User: The target is Cytolysin Src-1-like, from Clupeocephala.

Target sequence: MSESAEALSANLTSRRNVTIEITNLTNNYCLLDPKVYLESGCTHSPPQPTVRPLKTEVCNFTKTSAKACGAVGVLTYDLFERKSNAAKETVAIMFSVPYDFSMYKNWMAAGIFSLGKECNEALYKEMYYNKEQKGFVRQEANGGGMTYEGASLDVKLTMSPMGRAIMKVELWDKVFSPGMHQSY

Starting binder: MYLTFKILREFAEKAKERFEEELEEEKKKGKIKNYHAIIDEDEEDPDYVILTFTIGKPDEPLPEPKKTVEIMITNRVLTKEEVKEIIKKYLN

This is the structural model for those sequences.
Amino acid sequence: MSESAEALSANLTSRRNVTIEITNLTNNYCLLDPKVYLESGCTHSPPQPTVRPLKTEVCNFTKTSAKACGAVGVLTYDLFERKSNAAKETVAIMFSVPYDFSMYKNWMAAGIFSLGKECNEALYKEMYYNKEQKGFVRQEANGGGMTYEGASLDVKLTMSPMGRAIMKVELWDKVFSPGMHQSY
Amino acid sequence: MYLTFKILREFAEKAKERFEEELEEEKKKGKIKNYHAIIDEDEEDPDYVILTFTIGKPDEPLPEPKKTVEIMITNRVLTKEEVKEIIKKYLN
């Protein structure tokens, strides 16, 4: 059984970090081949190699000690589609926990890109700065949730607005059968 | 921009005051929108602290600045003139 985000977060001592909990609620996709780009900070607990259907996995990133920096970057996984026995897309999660909260705020973003999208500085800049938001959505972490509605699946995010941040990511199958209602 | 000093603990508060005086003047001139100072511990060197000034715009939803200027360990309080020169060098 994987540790919860809260349990893993308790192992961090810095005042700026992010623990990311990824839950794969799809039946058709396995998340493979994680890649991380860090604009600032470093990896504490690395991403798990896979996130299988109906599993939850956790990783975290923390500021560099004795530096004016936050925990800021992008995590990607390739989306392996079971039905086609192939990966065609990459899911990307951008996180930003800044050093100085009097001047800046936490930000989150999620998107889906074509397979082969590099997890690098260009992707970070695209997800954080680009006003057009093509292939992703971006939002300040202010207590509200965010959804990227993709062609193949949806990515749902929440992120706490604090220095010791918890981000929760859910991937959902795109379609419920016709006539099925979510009356819950 | 982050402007960061590693400075002896005993001099940190006075250095902060001197920089804030000059940064306030730059704000009045419209060269910066705002500034904020943070003093952090240096776990590896307990005689020192990390004094950081964040210089920019408040409430901007965009990312933390990429540029960090790290400046010398000093074993004395910098003079007002030295502070002015540092600010001119990195803000202009």
């Amino acid at each position: 059984m994987s540790e919860s985000a809260e349990a893993l977060s308790a192992n961090l001592t810095s005042r700026r970090n992010v623990t990311i909990e990824i839950t794969n609620l799809t039946n058709n996709y396995c998340l493979l081949d994680p890649k991380v780009y860090l604009e600032s900070g470093c990896t504490h607990s690395p991403p798990q190699p896979t996130v299988r259907p109906l599993k939850t996995e956790v990783c975290n990133f923390t500021k560099t000690s004795a530096k004016a920096c936050g925990a800021v970057g992008v995590l990607t996984y390739d989306l392996f589609e079971r039905k086609s026995n192939a990966a065609k897309e990459t899911v990307a999660i951008m996180f930003s926990v800044p050093y100085d909260f009097s001047m800046y705020k936490n930000w989150m973003a999620a998107g889906i890109f074509s397979l082969g999208k590099e997890c690098n500085e260009a992707l970070y800049k695209e997800m954080y700065y680009n006003k057009e938001q093509k292939g992703f959505v971006r939002q300040e972490a202010n207590g509200g949730g965010m959804t990227y509605e993709g062609a193949s699946l949806d990515v749902k995010l929440t992120m706490s607005p604090m220095g010791r941040a918890i981000m929760k990511v859910e991937l959902w199958d795109k379609v419920f059968s016709p006539g099925m209602h979510q009356s819950y | 921009m982050y402007l960061t000093f590693k400075i002896l603990r005993e001099f940190a508060e006075k250095a902060k005051e001197r920089f804030e005086e000059e940064l306030e003047e730059e704000k009045k001139k419209g060269k910066i929108k705002n500034y904020h100072a943070i003093i952090d511990e240096d776990e590896e060197d307990p005689d020192y602290v990390i004094l950081t000034f964040t210089i920019g715009k408040p409430d901007e939803p965009l990312p933390e600045p990429k540029k960090t200027v790290e400046i010398m360990i000093t074993n004395r309080v910098l003079t007002k003139e030295e502070v002015k020169e540092i600010i001119k060098k990195y803000l202009n």

Advisor: Every structure and binding effect here is a model's prediction, with nothing measured.

User: The binder's Tyr2, on the first strand, rests against target Ala68 and Tyr99. What does Y2W do to binding?

Advisor: A large predicted decline. The variant has no reliable placement on the target, perhaps because the bigger indole ring does not fit. Tyr2 stays.

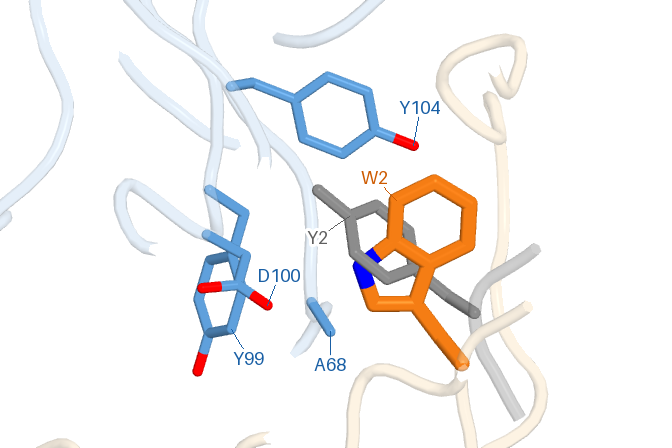
Y2W, with the old side chain gray, the new one orange, and target Ala68, Tyr99, Asp100 and Tyr104 blue. Throughout, dashed lines are the polar contacts of just the one model drawn; the description keeps to bonds found in a majority of the models.

User: Binder loop residue Leu62 grazes target Tyr128. Is L62Y an improvement?

Advisor: No, predicted binding is about the same. Tyrosine only brushes target Tyr104, so the ring apparently adds little. Leu62 stays.

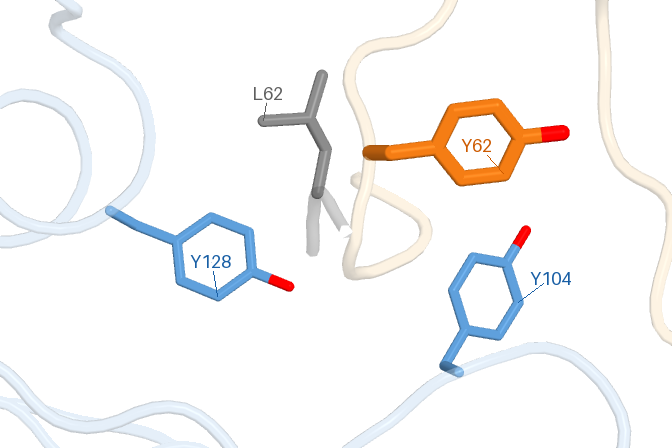
L62Y beside target Tyr104 and Tyr128.

User: In the binder's loops, Glu43 skims target Ser65, and Pro63 lies against target Tyr128 and Tyr129. Predict the consequence of E43S/P63R for engagement.

Advisor: Stronger predicted engagement, and both swaps carry forward. Arg63 meets target Trp107, Tyr128 and Arg138 and hydrogen-bonds to Tyr128's backbone. Ser43 hardly reaches target Ala66, but binder Asp42 gains hydrogen bonds to target Ser65 and Ala66's backbone, and binder Glu44 settles against that alanine. Arginine may suit the aromatic patch despite Arg138's like charge, though either swap could be responsible.

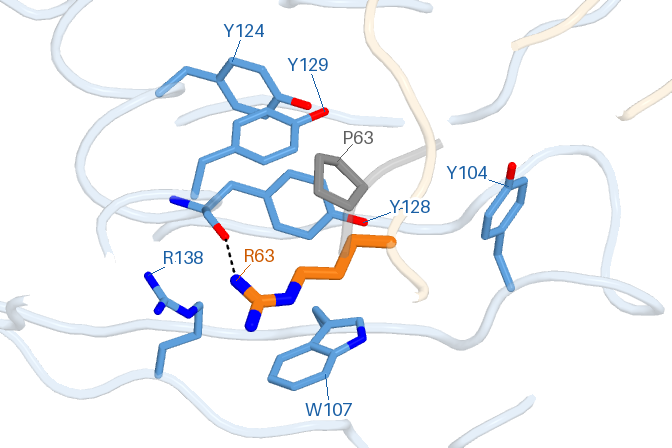
P63R among target Trp107, Tyr128, Tyr129 and Arg138.

User: On the binder's strands, Asn34 contacts target Met103 and Ile50 grazes target Ala66. Its loop residue Lys66 salt-bridges target Glu121 but sits against target Lys125. Would N34D/I50L/K66S tighten or loosen the grip?

Advisor: Tighten it, by prediction, making this the best design so far. Asp34 retains target Met103, Leu50 nestles against target Ala66 and Lys67, and Ser66 hydrogen-bonds to target Glu39, while binder Asp42 loses its bond to target Ser65. Closer packing and less lysine repulsion may help, but the swaps are not separated.

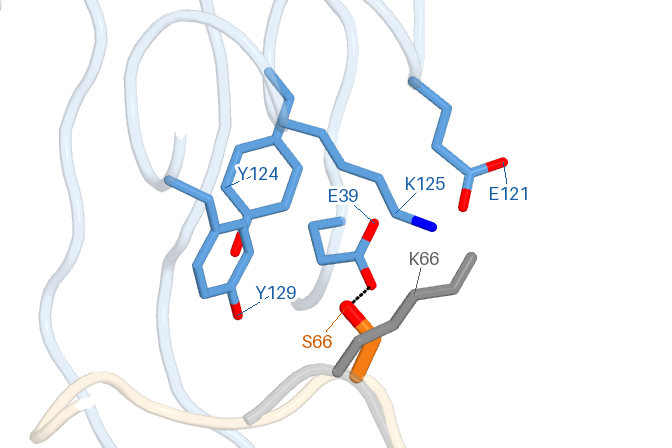
K66S near target Glu39, Glu121 and Lys125.

User: Binder Asp40, on the second strand, hydrogen-bonds to target Tyr99. Imagine a version differing only by D40E. How would its affinity compare?

Advisor: Lower predicted affinity, so Asp40 stays. Glutamate keeps the bond and leans on the ring, but binder Thr4, Asp42 and Leu50 lose contacts with target Ala68, Ala66 and Lys67, respectively. The extra length may nudge the binder out of position.

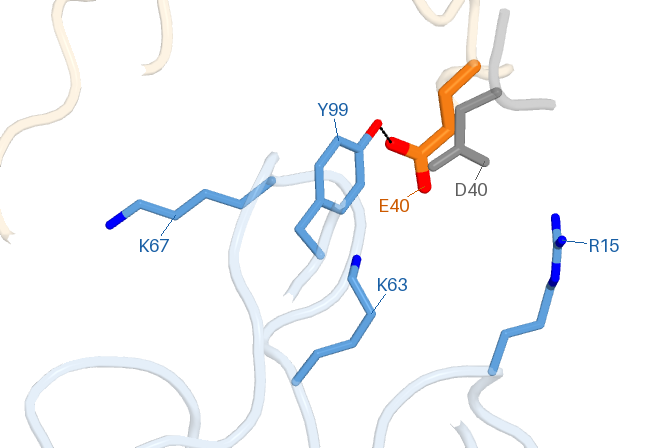
D40E near target Arg15, Lys63, Lys67 and Tyr99.

User: Binder Thr54 hydrogen-bonds to target Asp100 and touches Met103 and Tyr104. Binder Arg63 lies on the aromatic patch, while binder Glu64 contacts target Pro98 and Tyr104 and bonds to Tyr99's backbone. Briefly, what does T54K/R63F/E64I do?

Advisor: A steep predicted decline, with no dependable bound arrangement. Losing polar side-chain contacts together is a plausible cause, though no single swap can be blamed. None is kept.

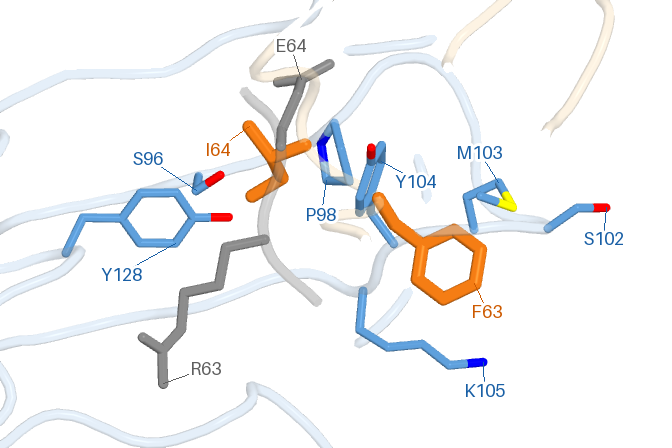
E64I and R63F overlaid on the earlier pose, near target Pro98, Tyr104 and Tyr128.

User: Binder Ser43 just brushes target Ala66. Does S43D improve binding?

Advisor: No, the prediction is a major regression, and Ser43 stays. Aspartate hydrogen-bonds to target Ser65, and binder Glu64 to target Gly70's backbone. However, binder Asp42 loses its bond to target Ala66, and binder Leu50 leaves target Lys67. Another charge in this acidic loop may distort it.

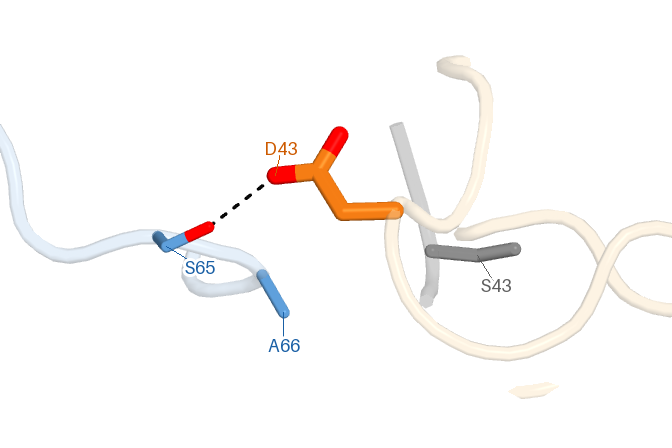
S43D near target Ser65 and Ala66, with the old binder overlaid on the new pose.

User: Besides contacting target Pro98, Tyr99 and Tyr104, binder Glu64 bonds through its backbone to target Tyr128 and Tyr129. Predict how E64R affects engagement.

Advisor: Weaker engagement is expected, so Glu64 stays. Arginine holds only target Tyr128, and binder Asp34 loses target Met103. Glutamate can accept a hydrogen bond from a backbone amide, a role arginine probably cannot fill at target Tyr99.

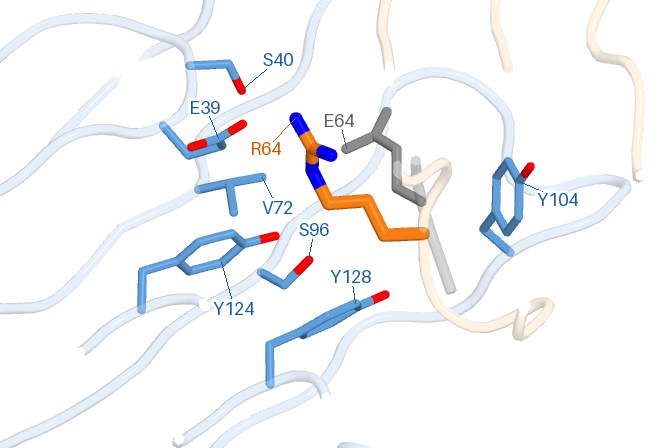
E64R near target Glu39, Tyr104, Tyr124 and Tyr128.

User: Binder Met1 scarcely reaches target Tyr104. Would M1A tighten or loosen the grip?

Advisor: Loosen it greatly in the model, which finds no convincing placement. So faint a contact does not explain this. Met1 stays.

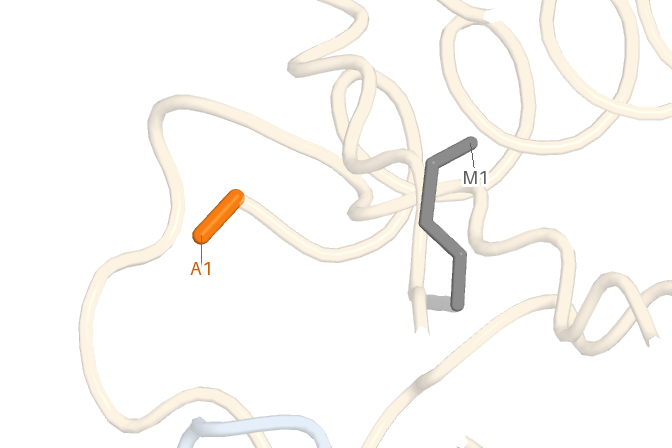
M1A overlaid on the earlier pose, with no target residue close enough to draw.

User: Binder Leu62 now lightly touches target Met103, Tyr104 and Trp107. With L62D alone, how would affinity compare?

Advisor: Higher predicted affinity, and Asp62 carries forward. It only grazes target Tyr104 and Trp107, so the contacts offer no clear reason. Aspartate might simply suit an exposed loop better than leucine or tyrosine.

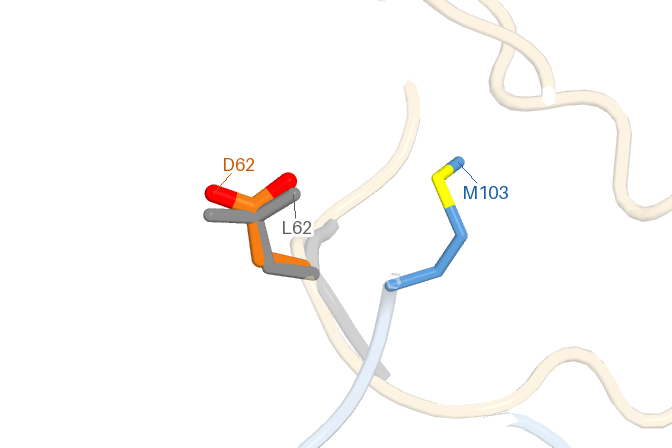
L62D beside target Met103.

User: Binder Thr4 rests on target Ala68. Binder Asp42 salt-bridges target Lys63, touches Ser65 and bonds to Ala66's backbone. Sum up the effect of T4G/D42S.

Advisor: A sharp predicted decline, leaving the bound position uncertain. Glycine may destabilize the first strand, and serine cannot form the salt bridge. Either could matter, and neither is kept.

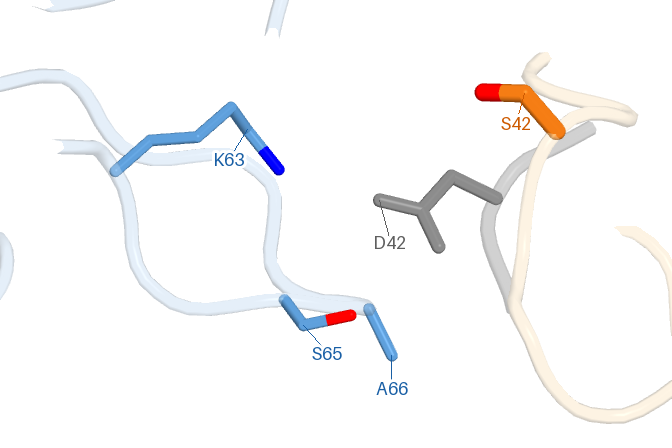
D42S near target Lys63, Ser65 and Ala66.

User: Binder Gly56, on the third strand, has minimal contact with target Met103. Is G56V an improvement?

Advisor: Yes, a predicted improvement, giving the best design so far. Valine presses against target Met103, although binder Thr54 loses its packing against target Asp100. A branched, nonpolar side chain likely suits both the strand and the greasy methionine.

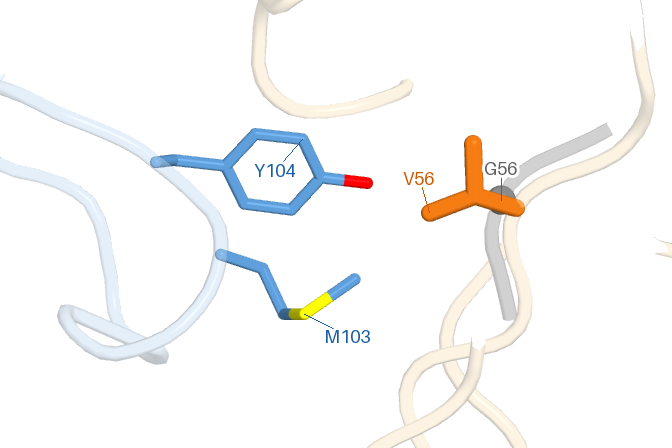
G56V beside target Met103 and Tyr104.

User: On the same strand, binder Thr52 sits against target Ala68 and Tyr99. What do you predict for engagement with T52Q?

Advisor: Much weaker computed engagement, without a trustworthy bound structure. Glutamine is probably too long for a space that accommodates threonine. Thr52 stays.

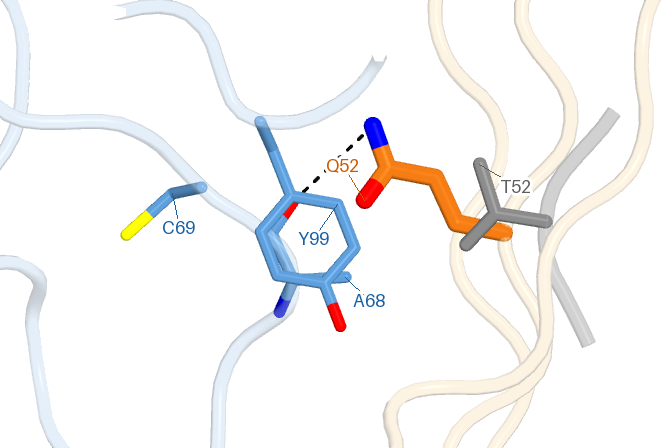
T52Q near target Ala68, Cys69 and Tyr99.

User: Binder Ser43 skims target Ala66, while binder Leu50 lies against target Ala66 and Lys67. Would restoring the starting residues with S43E/L50I tighten or loosen the grip?

Advisor: Loosen it, the model predicts, so neither is kept. Glu43 and Ile50 merely graze target Ser65 and Ala66, respectively. Binder Asp40 and Glu70 gain salt bridges to target Arg15 and Lys67, but binder Asp42 loses target Lys63, Ser65 and Ala66. A close fit to this target loop seems to outweigh the new charge pairs.

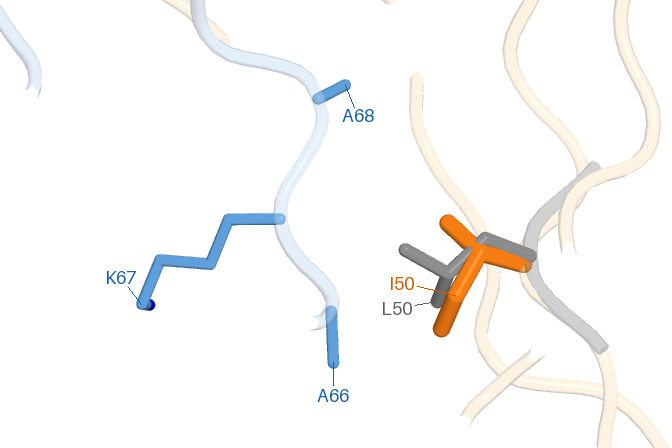
L50I beside target Ala66, Lys67 and Ala68.

User: Imagine changing only binder Leu50, still against target Ala66 and Lys67. How would affinity compare with L50R?

Advisor: Far lower predicted affinity, with no credible placement. Arginine probably crowds the site and repels target Lys67. Leu50 stays.

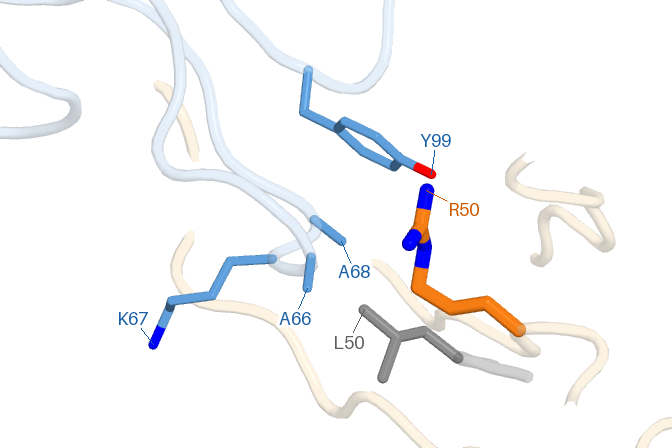
L50R near target Ala66, Lys67, Ala68 and Tyr99.

User: Which design is best overall?

Advisor: The one carrying N34D/E43S/I50L/G56V/L62D/P63R/K66S. It is predicted to bind far better than the start, and its interface is modelled with confidence.

Final binder: MYLTFKILREFAEKAKERFEEELEEEKKKGKIKDYHAIIDEDSEDPDYVLLTFTIVKPDEPDREPSKTVEIMITNRVLTKEEVKEIIKKYLN

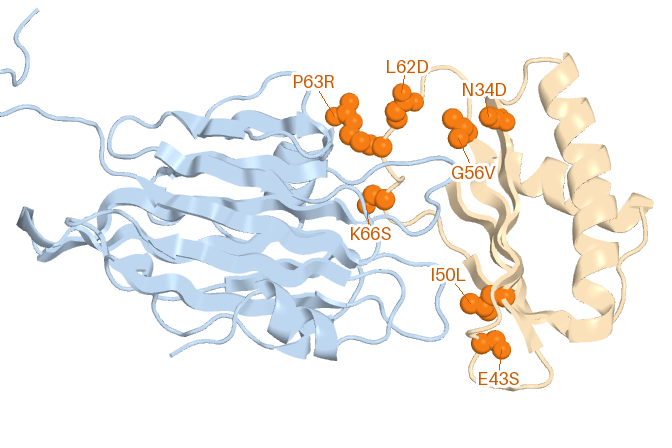
The final complex, with the target pale blue, the binder pale orange and the changed side chains as orange spheres.

User: What does this target want from a binder?

Advisor: The predictions favor a sheet fitted closely to two target loops, Lys63 to Ala68 and Pro98 to Tyr104. Binder Tyr2, His36 and Thr54 supply hydrogen bonds around target Asp100, while binder Ile38, a short acid at 40 and a compact threonine at 52 meet target Tyr99. Nonpolar side chains suit binder positions 56 and 50: valine against target Met103, and leucine against target Ala66 and Lys67.

In the binder's loops, they favor acids at 42, for target Lys63, and at 64, for target Tyr99's backbone. Arginine at 63 covers the target's aromatic patch, and small serines serve at 43 and 66, though these three arrive only in combined swaps. Binder Met1 and Asp62 are preferred for reasons the contacts leave unclear.

The predictions argue against bulkier side chains at binder positions 2, 40 and 52, an acid at 43, arginine at 50 or 64, and trimming Thr4 and Asp42 together.